Biochemist: The target is a DUF4142 domain-containing protein from Hyphomicrobiales, possibly just one domain of it: MTQSSTIRLAIVAVTALAFNSFPITGSAQDNALSPQEFADTAAASNTFEIEADGVAMEKAKDEAARTFAKDMISDHENAGLALAMAAKEDNIQVDVTLDEQHRKQLDALKAASETDFDQAYLSTQVLAHEEAVKLFDEYAQSNNSGALKSFAEKTLGTLRAHNVRIHGLTKK

The starting design is a 79-residue minibinder: MDFYSKFLSEEDYKKYKSILGPAIEKLIEEFKEKGIDFGLAEIYEKFAEEVEDSEEGKEVATRAAARLNRYLVRLKEAR

Predicted starting complex, target first:
């Protein structure tokens, strides 16, 4: 019963904020996820990641979750700079502002009870990293060129490793 | 709680407050007074000029730049 309530709360927080889901299917994938669109989407995702990990450093009780959060702050601060440098090389200005969807997700994490936080955080991270891997994989395979594409190619392996790691934490 | 601890980890603070503190203040002042909207790459470049040309210096500049950038974004959003 308590586990069901915790799962429902975590699912509701993630589901209610799952506007992070998708560009328009098929056509968006083929039709020019533009360098600007990739950069802005990647930047917003990266900002959300770092903010969420900061909340976990304050609130998470599970030591593996805290260690994951600490490692993610480091890796995503590095990735954020690499993104900014690549965007500058491609003459693209990047909007790093959290969009409304990510702000709602972050607020939900901040509001999570002591009992619910660890699961809510880990569930959020699974979805965020699955989306990041998909975004970077699609852009890396696109017909785009330039420093942003190289950045996507170089960063994809790190994101896949993060994704494997977070799935291991949520199922164990 | 020192204002600079927002931008420098406890480890970085001890060694780099005196080195990066003035640069942090200058960028915040330029944002507030002149409305200059620094990007992360520009912030990093200014901090990289102040630290040693080493892996440690680059890592500190990266961390500090990321944190100042988030702070400035929050200030922009509050307007």
């Amino acid at each position: 019963m308590t586990q069901s309530s915790t799962i429902r709360l975590a699912i509701v927080a993630v589901t209610a904020l799952a506007f992070n889901s998708f560009p328009i299917t098929g056509s968006a994938q083929d039709n020019a996820l533009s360098p600007q669109e990739f950069a802005d989407t990647a930047a917003a995702s990266n900002t959300f990641e770092i903010e969420a990990d900061g909340v976990a450093m304050e609130k998470a009780k599970d030591e593996a979750a805290r260690t994951f959060a600490k490692d993610m702050i480091s890796d995503h601060e590095n990735a954020g700079l690499a993104l900014a440098m690549a965007a500058k090389e491609d003459n693209i200005q990047v909007d790093v502002t959290l969009d409304e969807q990510h702000r709602k997700q972050l607020d939900a994490l901040k509001a999570a009870s002591e009992t619910d936080f660890d699961q809510a955080y880990l569930s959020t991270q699974v979805l965020a990293h699955e989306e990041a891997v998909k975004l970077f994989d699609e852009y890396a395979q696109s017909n785009n060129s330039g420093a942003l594409k190289s950045f996507a190619e170089k960063t994809l392996g790190t994101l896949r490793a993060h994704n494997v790691r977070i799935h291991g934490l949520t199922k164990k | 709680m020192d204002f600079y601890s927002k931008f420098l980890s406890e480890e970085d603070y001890k060694k780099y407050k005196s080195i990066l503190g003035p640069a942090i203040e200058k960028l915040i002042e330029e944002f507030k007074e002149k409305g200059i909207d620094f990007g992360l790459a520009e912030i990093y470049e200014k901090f990289a000029e102040e630290v040693e040309d080493s892996e440690e210096g680059k890592e500190v500049a990266t961390r500090a730049a990321a944190r100042l950038n988030r702070y400035l974004v929050r200030l922009k959003e509050a307007r």

Where do they meet?

Structural biologist: Mostly along a target helix. Binder helix 3 sets L40, A41 and Y44 against a hydrophobic patch of target L81, A84 and M85, while E45 pairs with target K88. Helix 4 adds packing, plus arginines that pair with target E51 and E77. Residues are the binder's unless I say "target". All structures and binding changes here are computed, with no measurement to confirm them.

Biochemist: Each round is judged against the incumbent, the best design so far. True or false: L40M+Y44F+N69I+R74H would cost some binding.

Structural biologist: True, a large loss is predicted. L40 and Y44 cover the hydrophobic patch in the incumbent, and R74 pairs with target E51. The variant has no reliable docked position, so I cannot single out a cause.

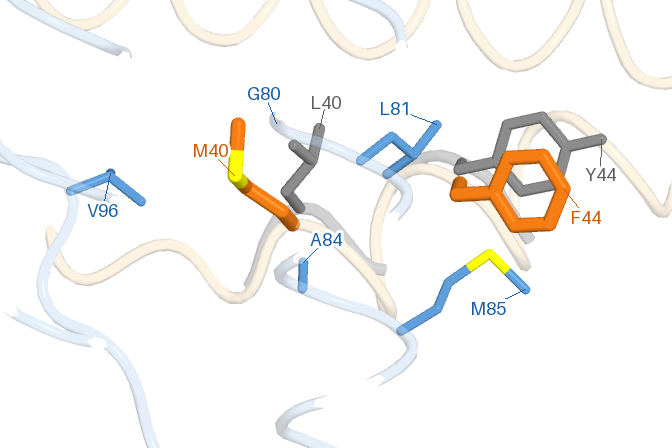
L40M and Y44F near target L81, A84 and M85, with old side chains gray, new ones orange and target residues blue. Throughout, dashed lines are the polar contacts of just the one model drawn; the discussion ignores those that don't recur across predictions.

Biochemist: Is R74S alone likely to strengthen binding?

Structural biologist: No, it is predicted to be neutral, so R74 stays. Serine gives up the salt bridge to target E51, while A41 picks up target M85. That bridge seems dispensable, perhaps because water competes for exposed charges.

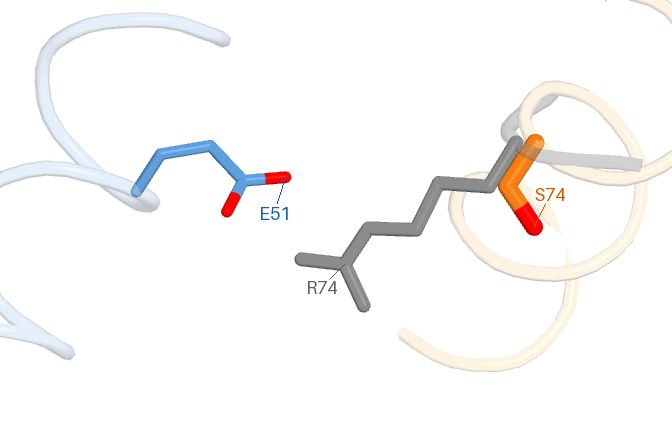
R74S with target E51.

Biochemist: Suppose A41H were present. Would this be a poorer binder?

Structural biologist: Yes, far poorer in the model. Alanine fits against target A84, whereas histidine lies against target K88, and binder E77 loses its packing on target T97. I infer that the ring is too bulky for that close approach.

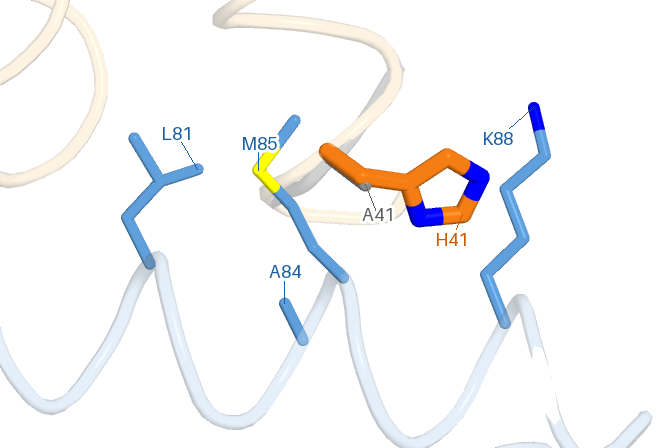
A41H with target A84 and K88.

Biochemist: Could F38L+F47L+E59Q+V60A cost some grip?

Structural biologist: No, the predicted grip tightens, making this the incumbent. E59, on helix 4, has no steady target contact, but Q59 hydrogen-bonds to target N78, and E42 gains a salt bridge to target K88. Amides pair well because each can donate and accept. Positions 38, 47 and 60 make no lasting target contact before or after, yet could matter through the fold, so the credit is shared.

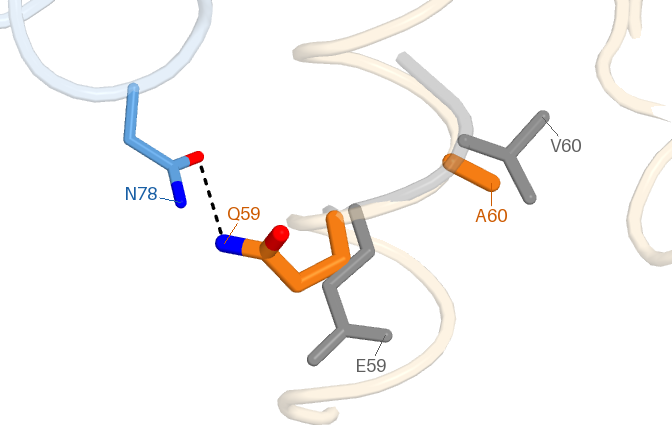
E59Q and V60A with target N78.

Biochemist: Estimate whether E42D+E45D+T62S+E77L improves, impairs or maintains binding.

Structural biologist: It likely impairs it severely. Both aspartates still reach target K88, and L77 packs on target T97. But serine, lacking threonine's methyl, only grazes target L81. Y44 loses target M85, Q59 loses its hydrogen bond, and R70 swaps target E51 for target E77. Keeping the charge pairs apparently isn't enough.

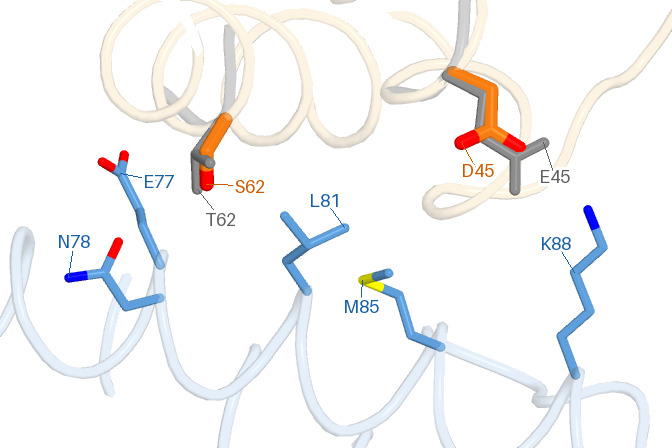
T62S and E45D with target N78, L81 and K88.

Biochemist: True or false: Q59L+A66V+N69G+E77N would cost some binding.

Structural biologist: True, the computed loss is large, with no dependable pose. Leucine cannot make Q59's hydrogen bond, valine adds bulk where A66 meets target E77, and glycine tends to destabilize helices. Any of these might contribute.

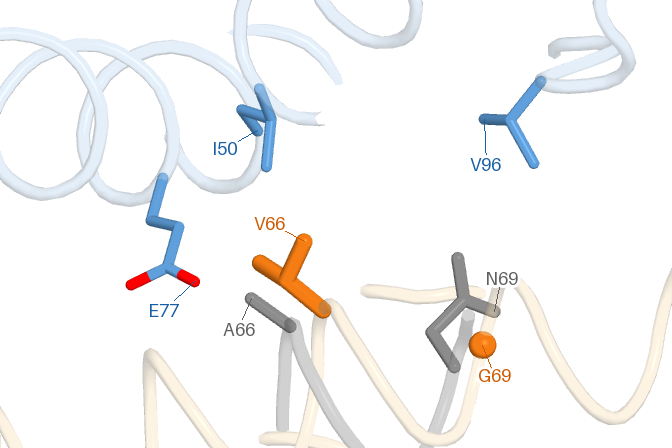
A66V and N69G with target I50, E77 and V96.

Biochemist: Is Q59T+T62L+R63Y+R67K likely to strengthen binding?

Structural biologist: No, it is expected to weaken it greatly. L62 spreads across target E77, N78 and L81, and Y63 packs on target E77. However, T59 loses target N78, and K67 drops arginine's salt bridge to target E77, although R70 gains one. The extra packing seemingly cannot replace those polar contacts.

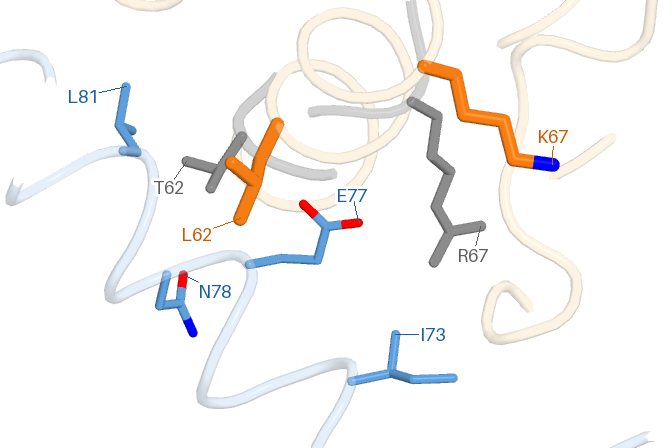
T62L and R67K with target E77, N78 and L81.

Biochemist: Suppose L40A+A41S+R67L+E77D were present. A poorer binder?

Structural biologist: Yes, much poorer by prediction, and its placement is uncertain. The substitutions shrink L40 and make position 41 polar, both at the hydrophobic patch, and remove the charge that R67 offers target E77. Their effects cannot be separated.

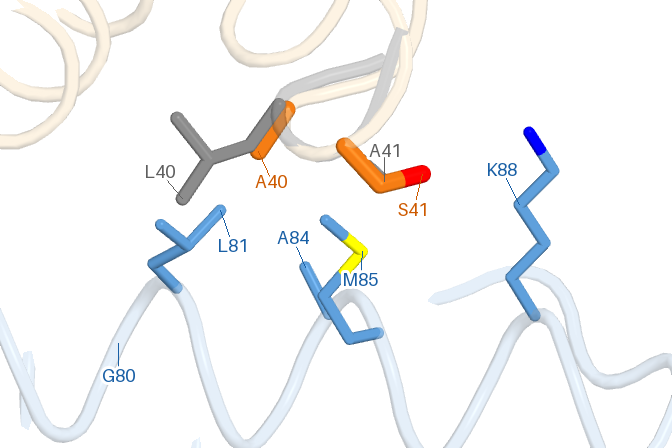
A41S and L40A near target L81 and A84, with the variant laid onto the incumbent's pose.

Biochemist: Could T62R alone cost some grip?

Structural biologist: Yes, the modelled grip loosens sharply. Arginine still packs on target L81, as threonine does, but the hydrogen bond from Q59 to target N78 disappears. The long, charged side chain probably disturbs its neighbour a helical turn away.

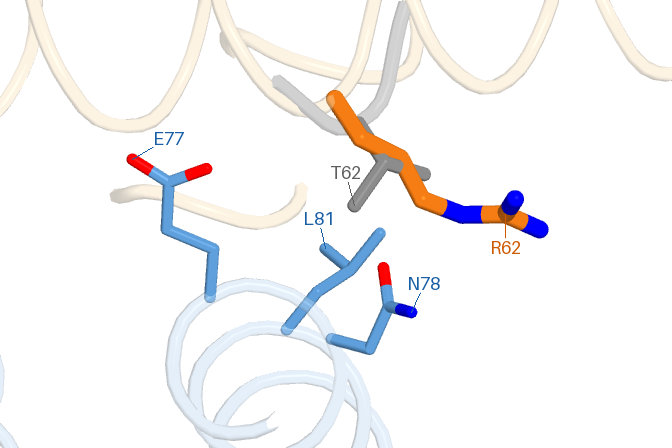
T62R with target E77, N78 and L81.

Biochemist: Estimate the effect of L40I+Y44L+E45F+Q59L.

Structural biologist: It likely impairs binding badly, and no convincing complex emerges. The side chains covering target L81 change shape, while the groups by which E45 and Q59 engage target K88 and N78 are gone. Hydrophobicity alone seems a poor substitute for fit.

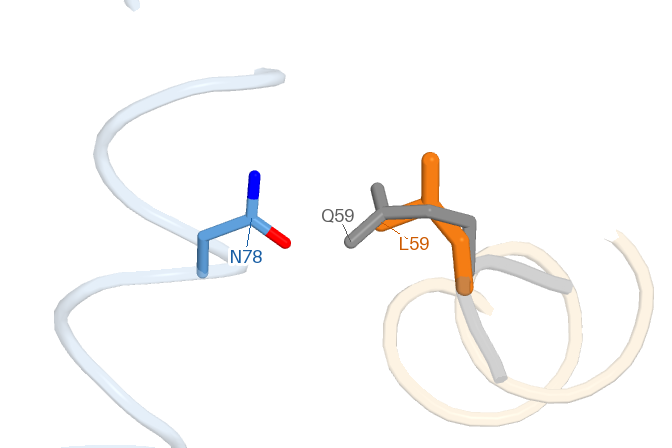
Q59L near target N78, with the variant laid onto the incumbent's pose.

Biochemist: True or false: Y4F+Q59E+T62R+V73Q would cost some binding.

Structural biologist: True, a steep drop is predicted. Position 4 stays off the interface, Q73 packs on target V96, and R62 keeps target L81. But E59 leaves target N78, and Y44 loses target M85. T62R fares badly by itself, so it may explain much of this.

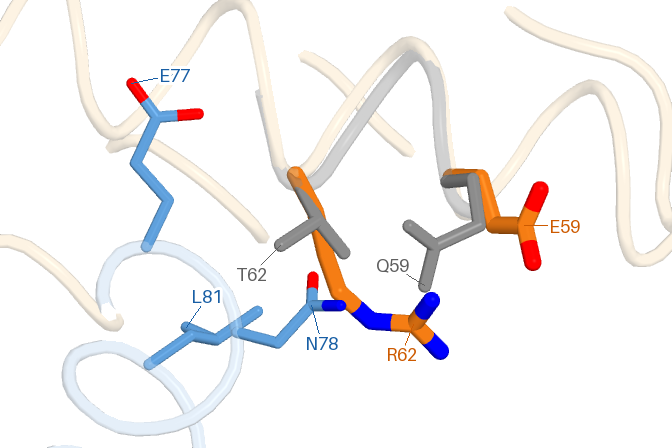
T62R and Q59E with target N78 and L81.

Biochemist: Is E49P likely to strengthen binding?

Structural biologist: No, the prediction is about level, and E49 stays. Neither side chain holds a target contact at this helix 3 position, though L40 gains packing on target G80. Proline usually strains a helix, and the contacts don't explain why it is tolerated.

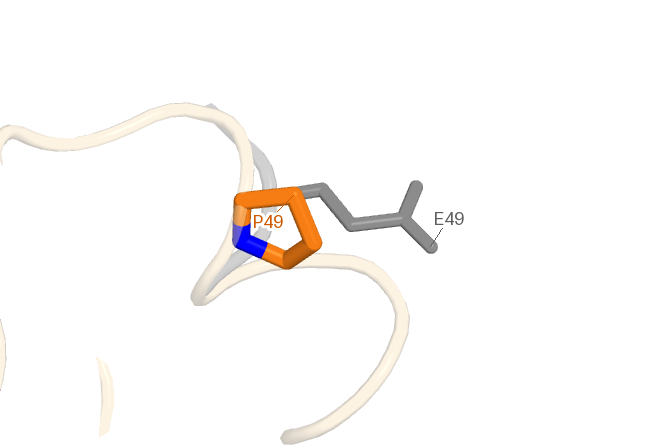
E49P, with no target residue close enough to draw.

Biochemist: Suppose A41G+E45D+R74H+E77D were present. Would binding be poorer?

Structural biologist: Yes, far poorer as computed. Glycine merely brushes target A84, where alanine packs. Neither D45 nor E42 holds target K88, and H74 loses target E51. Since R74S is neutral, I suspect the weakened helix 3 contacts more.

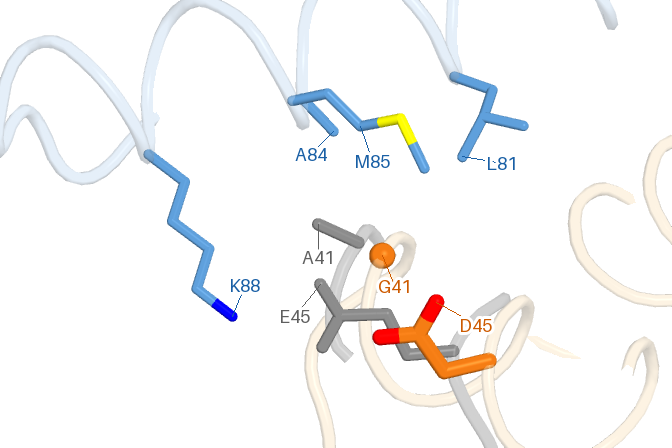
A41G and E45D with target A84 and K88.

Biochemist: Could L40R+Q59Y+V73Y+E77Q cost some grip?

Structural biologist: Yes, the predicted grip loosens drastically, leaving no trustworthy pose. Arginine brings charge to where L40 covers target L81 and A84, and bulky tyrosines replace Q59, the partner of target N78, and V73, beside target V96. These are plausible liabilities, but none is isolated.

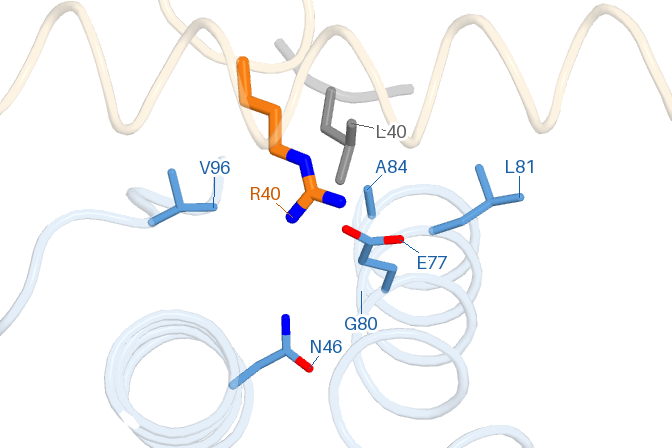
L40R with target G80, L81 and A84.

Biochemist: Estimate what Q59D+R67H+N69D+E77D does to binding.

Structural biologist: It likely impairs it, clearly but less severely. D59 loses target N78, H67 trades the salt bridge to target E77 for a hydrogen bond, and D69 and D77 remain marginal. R63 may partly compensate by bonding to target E77, N78 and the backbone of target S74.

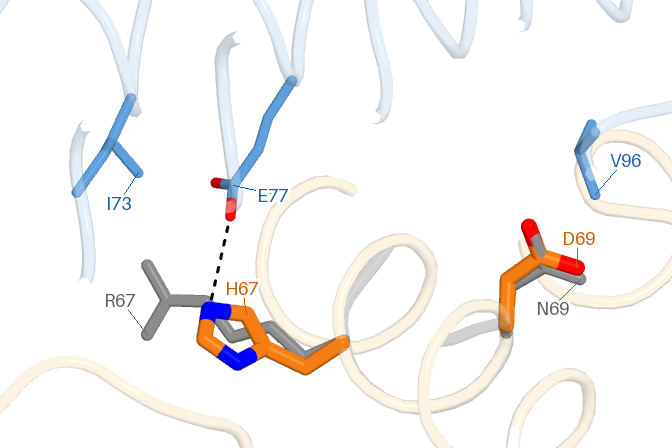
R67H and N69D with target I73, E77 and V96.

Biochemist: True or false: N69H would cost some binding.

Structural biologist: False, it gains predicted binding and becomes the incumbent. Asparagine, on helix 4, only skims V96 in a target loop. Histidine packs against it, and T62 adds packing on target N78. The flat ring probably covers that valine better than a small amide can.

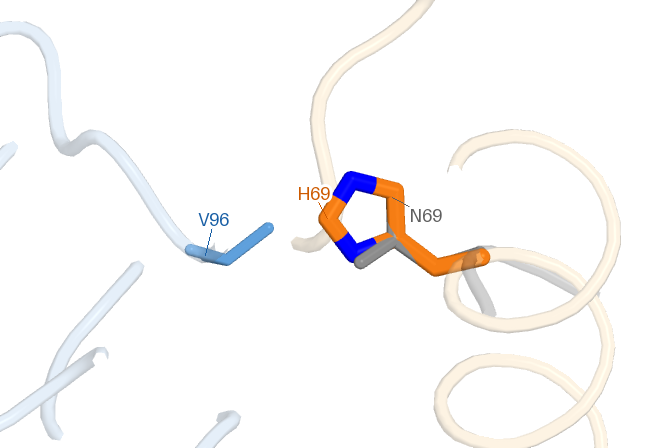
N69H with target V96.

Biochemist: Is L40I+E45G+T62I+A66K likely to strengthen binding?

Structural biologist: No, a major weakening is predicted, without a credible pose. Glycine cannot pair with target K88, both isoleucines reshape the contact with target L81, and lysine may crowd the spot where A66 meets target E77, despite its complementary charge. The cause remains unresolved.

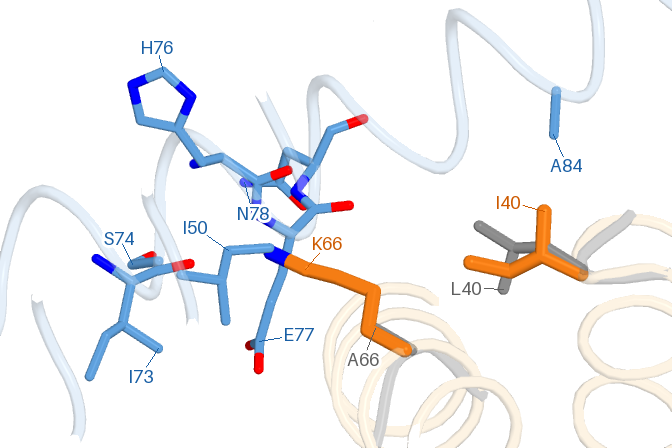
L40I and A66K near target E77 and A84, with the variant laid onto the incumbent's pose.

Biochemist: Which design is best overall?

Structural biologist: The one carrying F38L+F47L+E59Q+V60A+N69H: MDFYSKFLSEEDYKKYKSILGPAIEKLIEEFKEKGIDLGLAEIYEKLAEEVEDSEEGKQAATRAAARLHRYLVRLKEAR

It has a confidently modelled interface and is predicted to bind far better than the start.

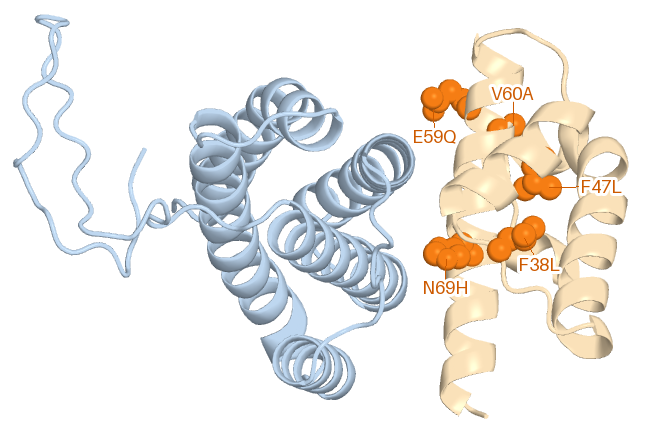
The final complex, with the target pale blue, the binder pale orange and side chains that differ from the start as orange spheres.

Biochemist: So what does this target want?

Structural biologist: The predictions favor hydrophobic cover for target L81, A84 and M85, supplied by L40, Y44 and a small A41. Around it, they favor acids at 42 and 45 for target K88, glutamine at 59 for target N78, and a compact T62. A66, R67 and R70 meet target E77, while H69's ring and V73 cover target V96. Positions 49 and 74 look more forgiving.

The clearest things to avoid are histidine at 41 and arginine at 62, each predicted to be very costly alone. Replacing L40 or Q59 also looks risky, though that evidence comes only from combined substitutions.